Tuning an antibody Fv against an anti-sigma factor antagonist

The site on this anti-sigma factor antagonist from Coriobacteriales posed a problem of mixed chemistry. Its helices and loops placed greasy side chains, glycines, small polar groups and charges of both signs close together. A binder had to cover the nonpolar surface without stripping water from polar groups that it could not pair.

Target sequence: MDLSIKTTTDAGASTVTVTGEVDVSNANELREALDAVLGQTPAGISVDLAQVAYIDSTGIGVLVGAATRSADAGVTFAVTNPQPNVRRVLGLLGVEGQLNISD

Starting antibody Fv: VH: QVQLVQSGAEVKKPGASVKVSCKASGYTSIVNDMHWVRQAPGQGLEWMGRIHVFFNKAKYAPRLQDRVTMTRDTSTSTVYMELSSLRSEDTAVYYCARDGFGLFSNFAYWGQGTTVTVSS VL: DVVMTQSPLSLPVTLGQPASISCKSSQSLDDEISIRYFNWFQQRPGQSPRRLIYEVSKRASGVPDRFSGSGSGTDFTLKISRVEAEDVGVYYCMQAASNPATFGQGTRLEIK

Every structure and binding outcome here was a computational estimate, and none was measured. Binder residues are marked HC (heavy chain) or LC (light chain), and unmarked residues belong to the target. Numbering runs sequentially along each chain and follows no antibody scheme. Each mutant was built on the running best, initially the starting design, which could not be placed reliably on the target.

1. LC I33Y, in CDR-L1, was predicted to bind worse than the starting design. The swap replaced a branched aliphatic side chain with a larger ring bearing a hydroxyl. Neither design had a dependable pose, so contacts could not explain the drop. LC Ile33 stayed.

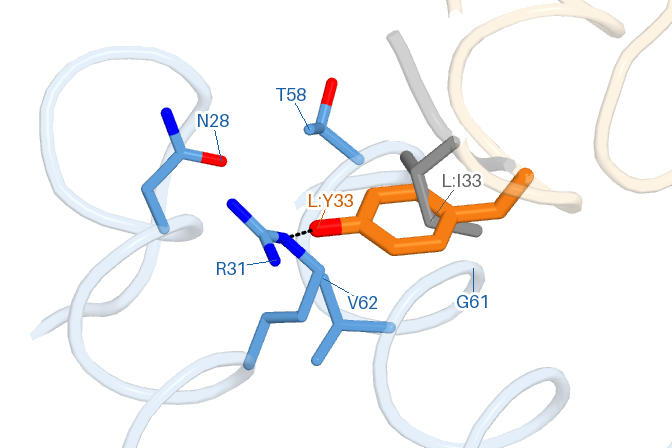
LC I33Y is shown with target Asn28, Arg31, Thr58, Gly61 and Val62, with the old side chain gray, the new one orange and target residues blue. In every panel, a dashed line is a polar contact in that particular model; the text goes by what most predictions agree on, which may be fewer bonds.

2. With HC V31W/F55V and LC Y37R, computed binding went down. These swaps added bulk to CDR-H1, removed a ring from CDR-H2 and put a positive charge in CDR-L1. The binder's placement remained uncertain, leaving no structural explanation, and the mutant was set aside.

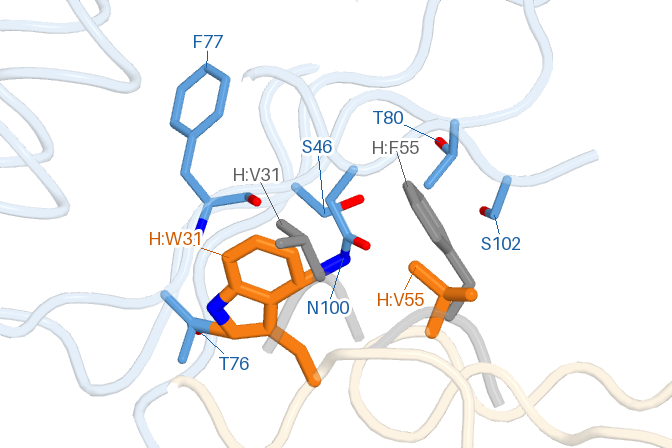
HC V31W/F55V is shown with target Ser46, Thr76, Phe77, Thr80, Asn100 and Ser102, with the old binder laid onto the new pose.

3. HC I30W/V31F/F55Y was predicted to be deleterious. Two aliphatic residues in CDR-H1 became aromatic, and a ring in CDR-H2 gained a hydroxyl. Aromatic residues are common in antibody binding sites, but adding them here produced no trustworthy pose. The starting design remained the running best.

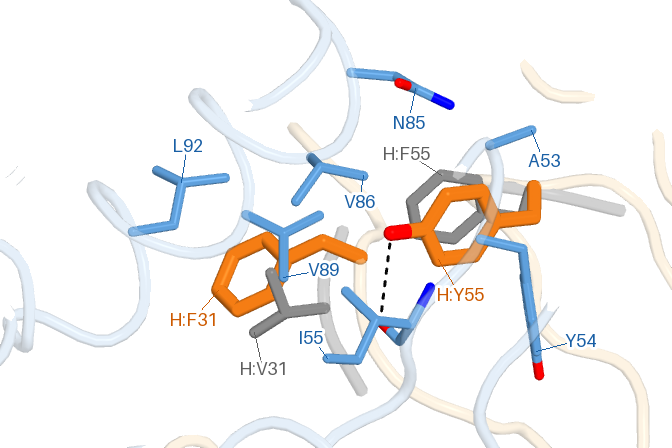
HC V31F/F55Y is shown near target Tyr54, Ile55, Asn85, Val86, Val89 and Leu92.

4. HC L103F, in CDR-H3, made the modelled interaction far stronger. The complex now had a well-defined pose, in which HC Phe103 lay against Ser57, Ile60, Gly61 and Val64 along a target helix. Glycine leaves a shallow space on a helix face, and a flat ring probably filled the space among these residues better than branched leucine could. As the only change, this swap earned the credit and was carried forward.

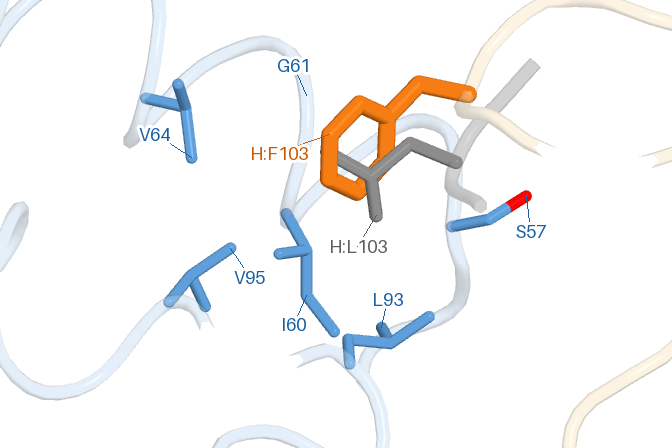
HC L103F is shown with target Ser57, Ile60, Gly61, Val64, Leu93 and Val95.

5. HC V31M/R50I with LC I33Y was predicted to bind far worse, and the defined pose was lost. In the running best, HC Val31 had nestled against Val89, Leu92 and Leu93, while HC Arg50 in CDR-H2 formed salt bridges with Asp23 and Asp56. LC Ile33 had touched Asn28, Arg31 and Val62. Removing the positive partner of those aspartates was a plausible cost, but LC I33Y had already been unfavorable alone, and the longer methionine may also have fitted poorly. None of the swaps was kept.

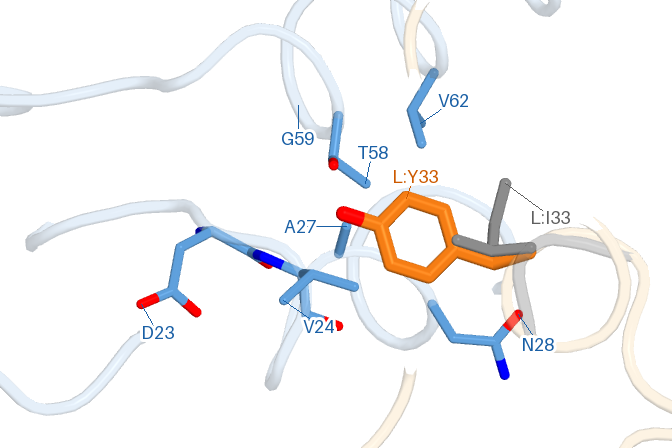
LC I33Y is shown with target Val24, Ala27, Asn28, Thr58 and Val62, with the mutant laid onto the earlier design's pose.

6. Computed binding went up with LC D31N/I33V/Y37L, all in CDR-L1. LC Asn31 kept the aspartate's contact with Asn28 without its charge. The smaller LC Val33 still met Asn28 and Arg31, but touched Ala27 in place of Val62. LC Tyr37 had rested on Val24 and Thr58 and hydrogen-bonded to the latter, whereas leucine only grazed Val24. A slimmer, less acidic loop may have fitted well enough to offset the lost bond, although no swap was isolated. This mutant became the running best.

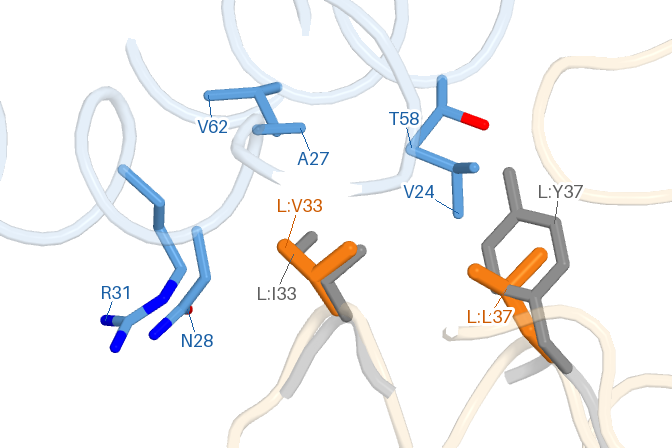
LC I33V/Y37L is shown with target Val24, Ala27, Asn28, Arg31, Thr58 and Val62.

7. HC F55E/F104N with LC N31H weakened the modelled interaction greatly and left no reliable pose. HC Phe55 had covered Tyr54, Asn85, Val86 and Val89, HC Phe104 in CDR-H3 had lain over Thr58 and Gly61, and LC Asn31 had touched Asn28. Glutamate and asparagine are costly to remove from water and were probably poor substitutes for rings on these largely nonpolar patches. The histidine's share could not be separated, and all three swaps were dropped.

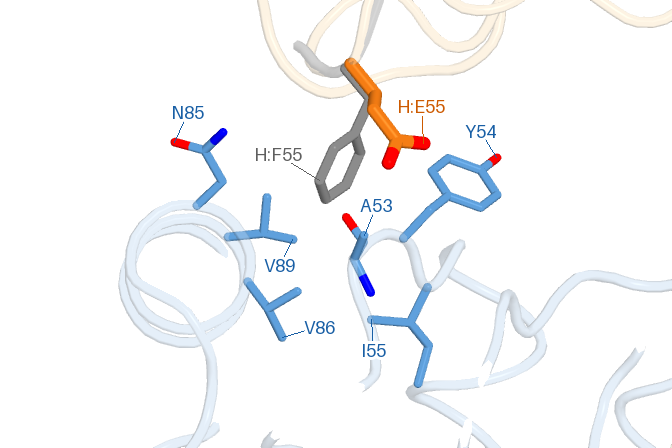
HC F55E is shown with target Ala53, Tyr54, Ile55, Asn85, Val86 and Val89, with the mutant laid onto the earlier design's pose.

8. LC E32L, in CDR-L1, was predicted to be neutral. The glutamate had leaned on Arg31 and formed a salt bridge with it, but also sat near the negative Asp35. Leucine kept the packing while giving up both the attraction and the repulsion, which may have roughly cancelled. A salt bridge is best judged together with the charges around it. The running best kept LC Glu32.

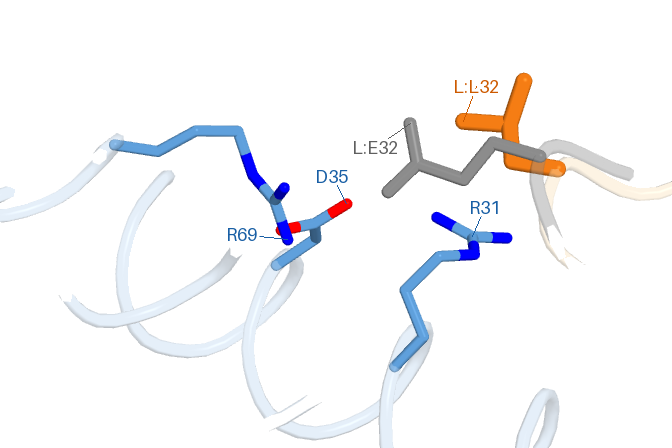
LC E32L is shown with target Arg31, Asp35 and Arg69.

9. For HC F103M with LC N31S/E32K, computed binding fell steeply, and the binder could no longer be placed with confidence. HC Phe103 had been seated against Ser57, Ile60, Gly61, Val64 and Val95, and flexible methionine, like the original leucine, lacked its flat face. The LC swaps shortened the residue touching Asn28 and turned the salt-bridge partner of Arg31 into a like charge. Either chain could have caused the loss, and the mutant was discarded.

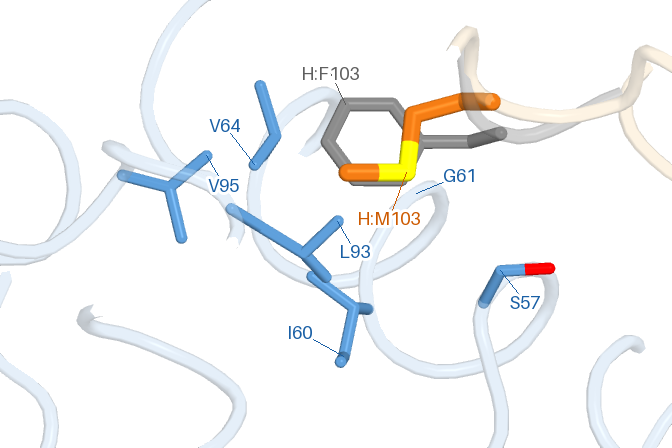
HC F103M is shown with target Ser57, Ile60, Gly61, Val64, Leu93 and Val95.

10. HC N32F, in CDR-H1, was predicted to be beneficial. The asparagine had made no lasting contact with the target, whereas phenylalanine reached Leu93. The ring probably extended the binder's cover of the hydrophobic patch beside HC Val31. The swap joined the running best.

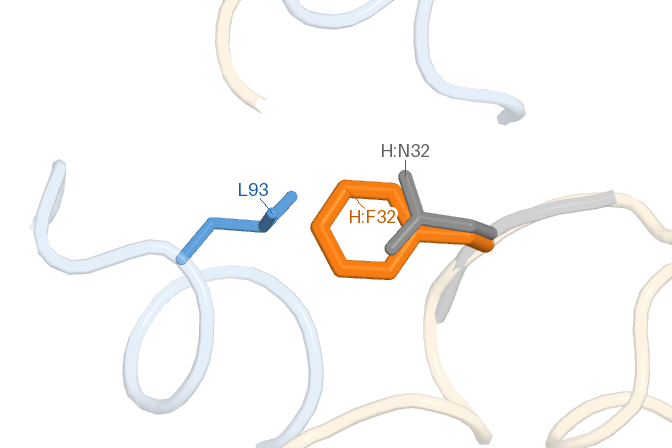
HC N32F is shown with target Leu93.

11. HC F54Q/F55L/D99T was predicted to bind much worse. In CDR-H2, HC Phe54 had contacted Asn85, Arg88 and Val89, and glutamine no longer reached Asn85. HC Leu55 touched the same residues as the ring it replaced, and HC Thr99 in CDR-H3 brushed Ser57 as the aspartate had. HC Arg50 even gained a contact with Tyr54. Such modest shifts explained little of so large a drop. The rings may have buried more surface against the same neighbors, or threonine may have disturbed its loop. The running best was unchanged.

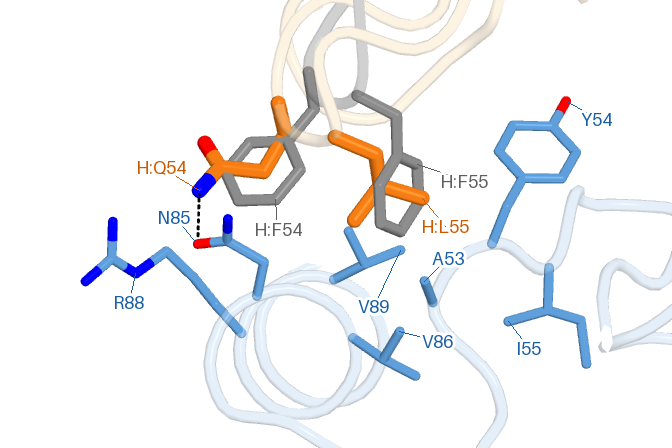
HC F54Q/F55L is shown with target Tyr54, Asn85, Val86, Arg88 and Val89.

12. With HC D99G alone, the modelled interaction got weaker. The aspartate's glancing contact with Ser57 disappeared, although the backbone of HC Phe103 gained a hydrogen bond to that serine. Glycine gives a backbone extra freedom, so one possible explanation was that the lost side chain had helped to hold CDR-H3 in shape. The swap was not retained.

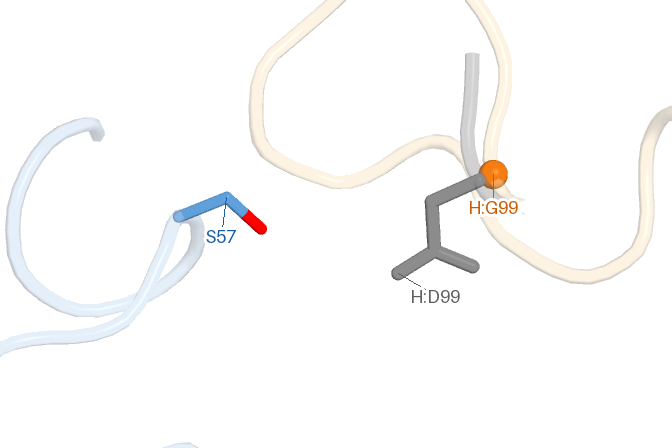
HC D99G is shown with target Ser57.

13. HC A58T/N106Q with LC A96G was predicted to bind better. Neither HC position, in CDR-H2 and CDR-H3 respectively, touched the target consistently before or after, and LC Gly96 in CDR-L3 skimmed Val24 just as alanine had. Elsewhere, HC Lys59 lost a salt bridge with Asp23. The contacts did not account for the gain. All three swaps were carried forward.

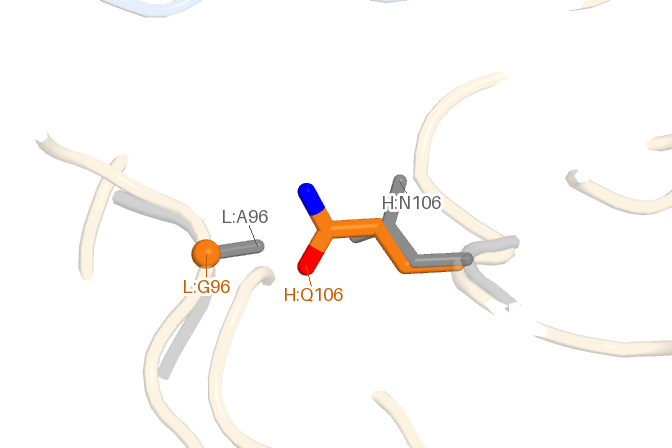
LC A96G and HC N106Q are shown, with no target residue close enough to draw.

14. HC N56G/D99N with LC V56T raised computed binding. These positions, in CDR-H2, CDR-H3 and CDR-L2, had no persistent target contact in either design. The backbone of HC Phe103 gained a hydrogen bond to Ser57, while HC Phe32 lost touch with Leu93, suggesting that the loops had shifted. That bond had also appeared with the unfavorable HC D99G, so it was no guarantee of improvement. Asparagine, close to aspartate in shape, may have supported the loop in a way that glycine and perhaps threonine could not, but its contribution was not isolated. This mutant became the running best.

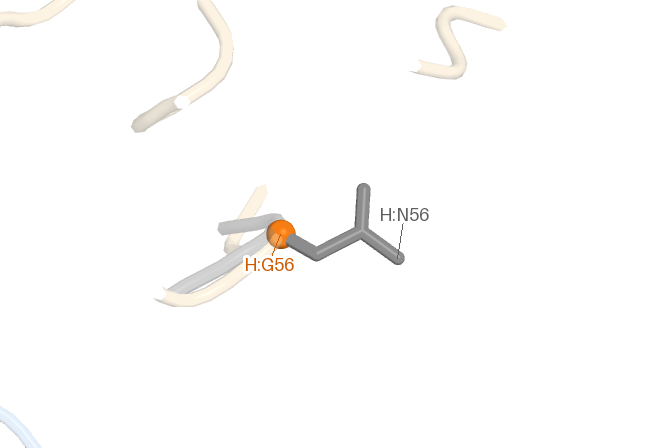
HC N56G is shown, with no target residue near enough to draw.

15. HC K57L/F104W with LC A97G was predicted to be strongly deleterious. HC Lys57 in CDR-H2 had formed a salt bridge with Glu21 and rested against Tyr54, and leucine touched both but could not pair the charge. HC Trp104 met Thr58 and Gly61 as phenylalanine had, and LC Gly97 in CDR-L3 kept the faint contact with Val24 and Ser25. The lost salt bridge was the most visible suspect, although tryptophan's bulk or glycine's flexibility could also have mattered. The swaps were rejected.

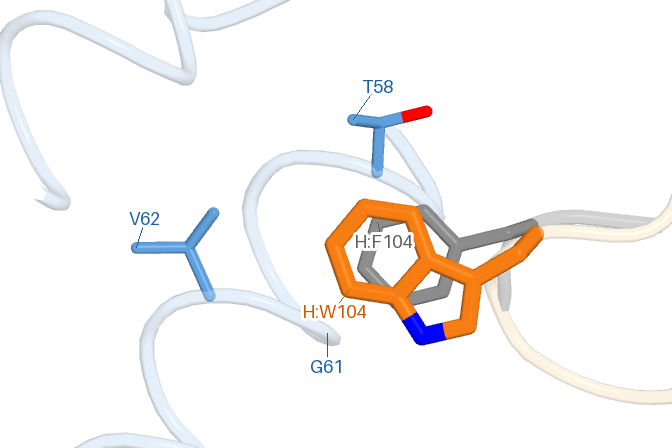
HC F104W is shown with target Thr58, Gly61 and Val62.

The best design overall was mutant 14, carrying HC N32F/N56G/A58T/D99N/L103F/N106Q and LC D31N/I33V/Y37L/V56T/A96G. It had a confidently modelled interface and was predicted to bind far better than the starting design.

Final sequence: VH: QVQLVQSGAEVKKPGASVKVSCKASGYTSIVFDMHWVRQAPGQGLEWMGRIHVFFGKTKYAPRLQDRVTMTRDTSTSTVYMELSSLRSEDTAVYYCARNGFGFFSQFAYWGQGTTVTVSS VL: DVVMTQSPLSLPVTLGQPASISCKSSQSLDNEVSIRLFNWFQQRPGQSPRRLIYETSKRASGVPDRFSGSGSGTDFTLKISRVEAEDVGVYYCMQGASNPATFGQGTRLEIK

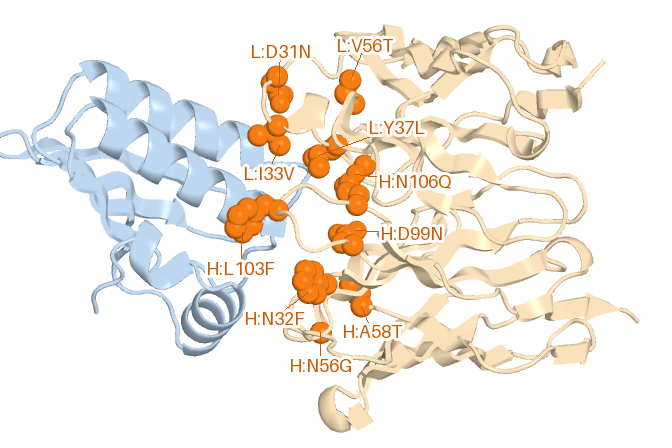
The whole final complex is shown with the target pale blue, the binder pale orange and the side chains that differ from the start as orange spheres.

The predictions favored a binder with an aromatic core. The clearest preference was for phenylalanine at HC position 103, against Ile60, Gly61, Val64 and Val95. Beside it, HC Phe104 covered Thr58 and Gly61, while HC Phe54, HC Phe55 and the compact HC Val31 gathered around Val89. Phenylalanine was also favored at HC position 32, although its contact did not persist.

Around that core, the favored designs kept positive side chains opposite the target's acidic loop, with HC Arg50 paired to Asp23 and HC Lys57 to Glu21. They used modestly sized, uncharged residues at LC positions 31, 33 and 37, facing Val24, Ala27, Asn28 and Arg31, while LC position 32 accepted either glutamate or leucine. The predictions argued against tyrosine at LC position 33 and glycine at HC position 99. With less certainty, because those swaps came in groups, they also argued against replacing the core rings or exchanging the paired positive charges for hydrophobic side chains.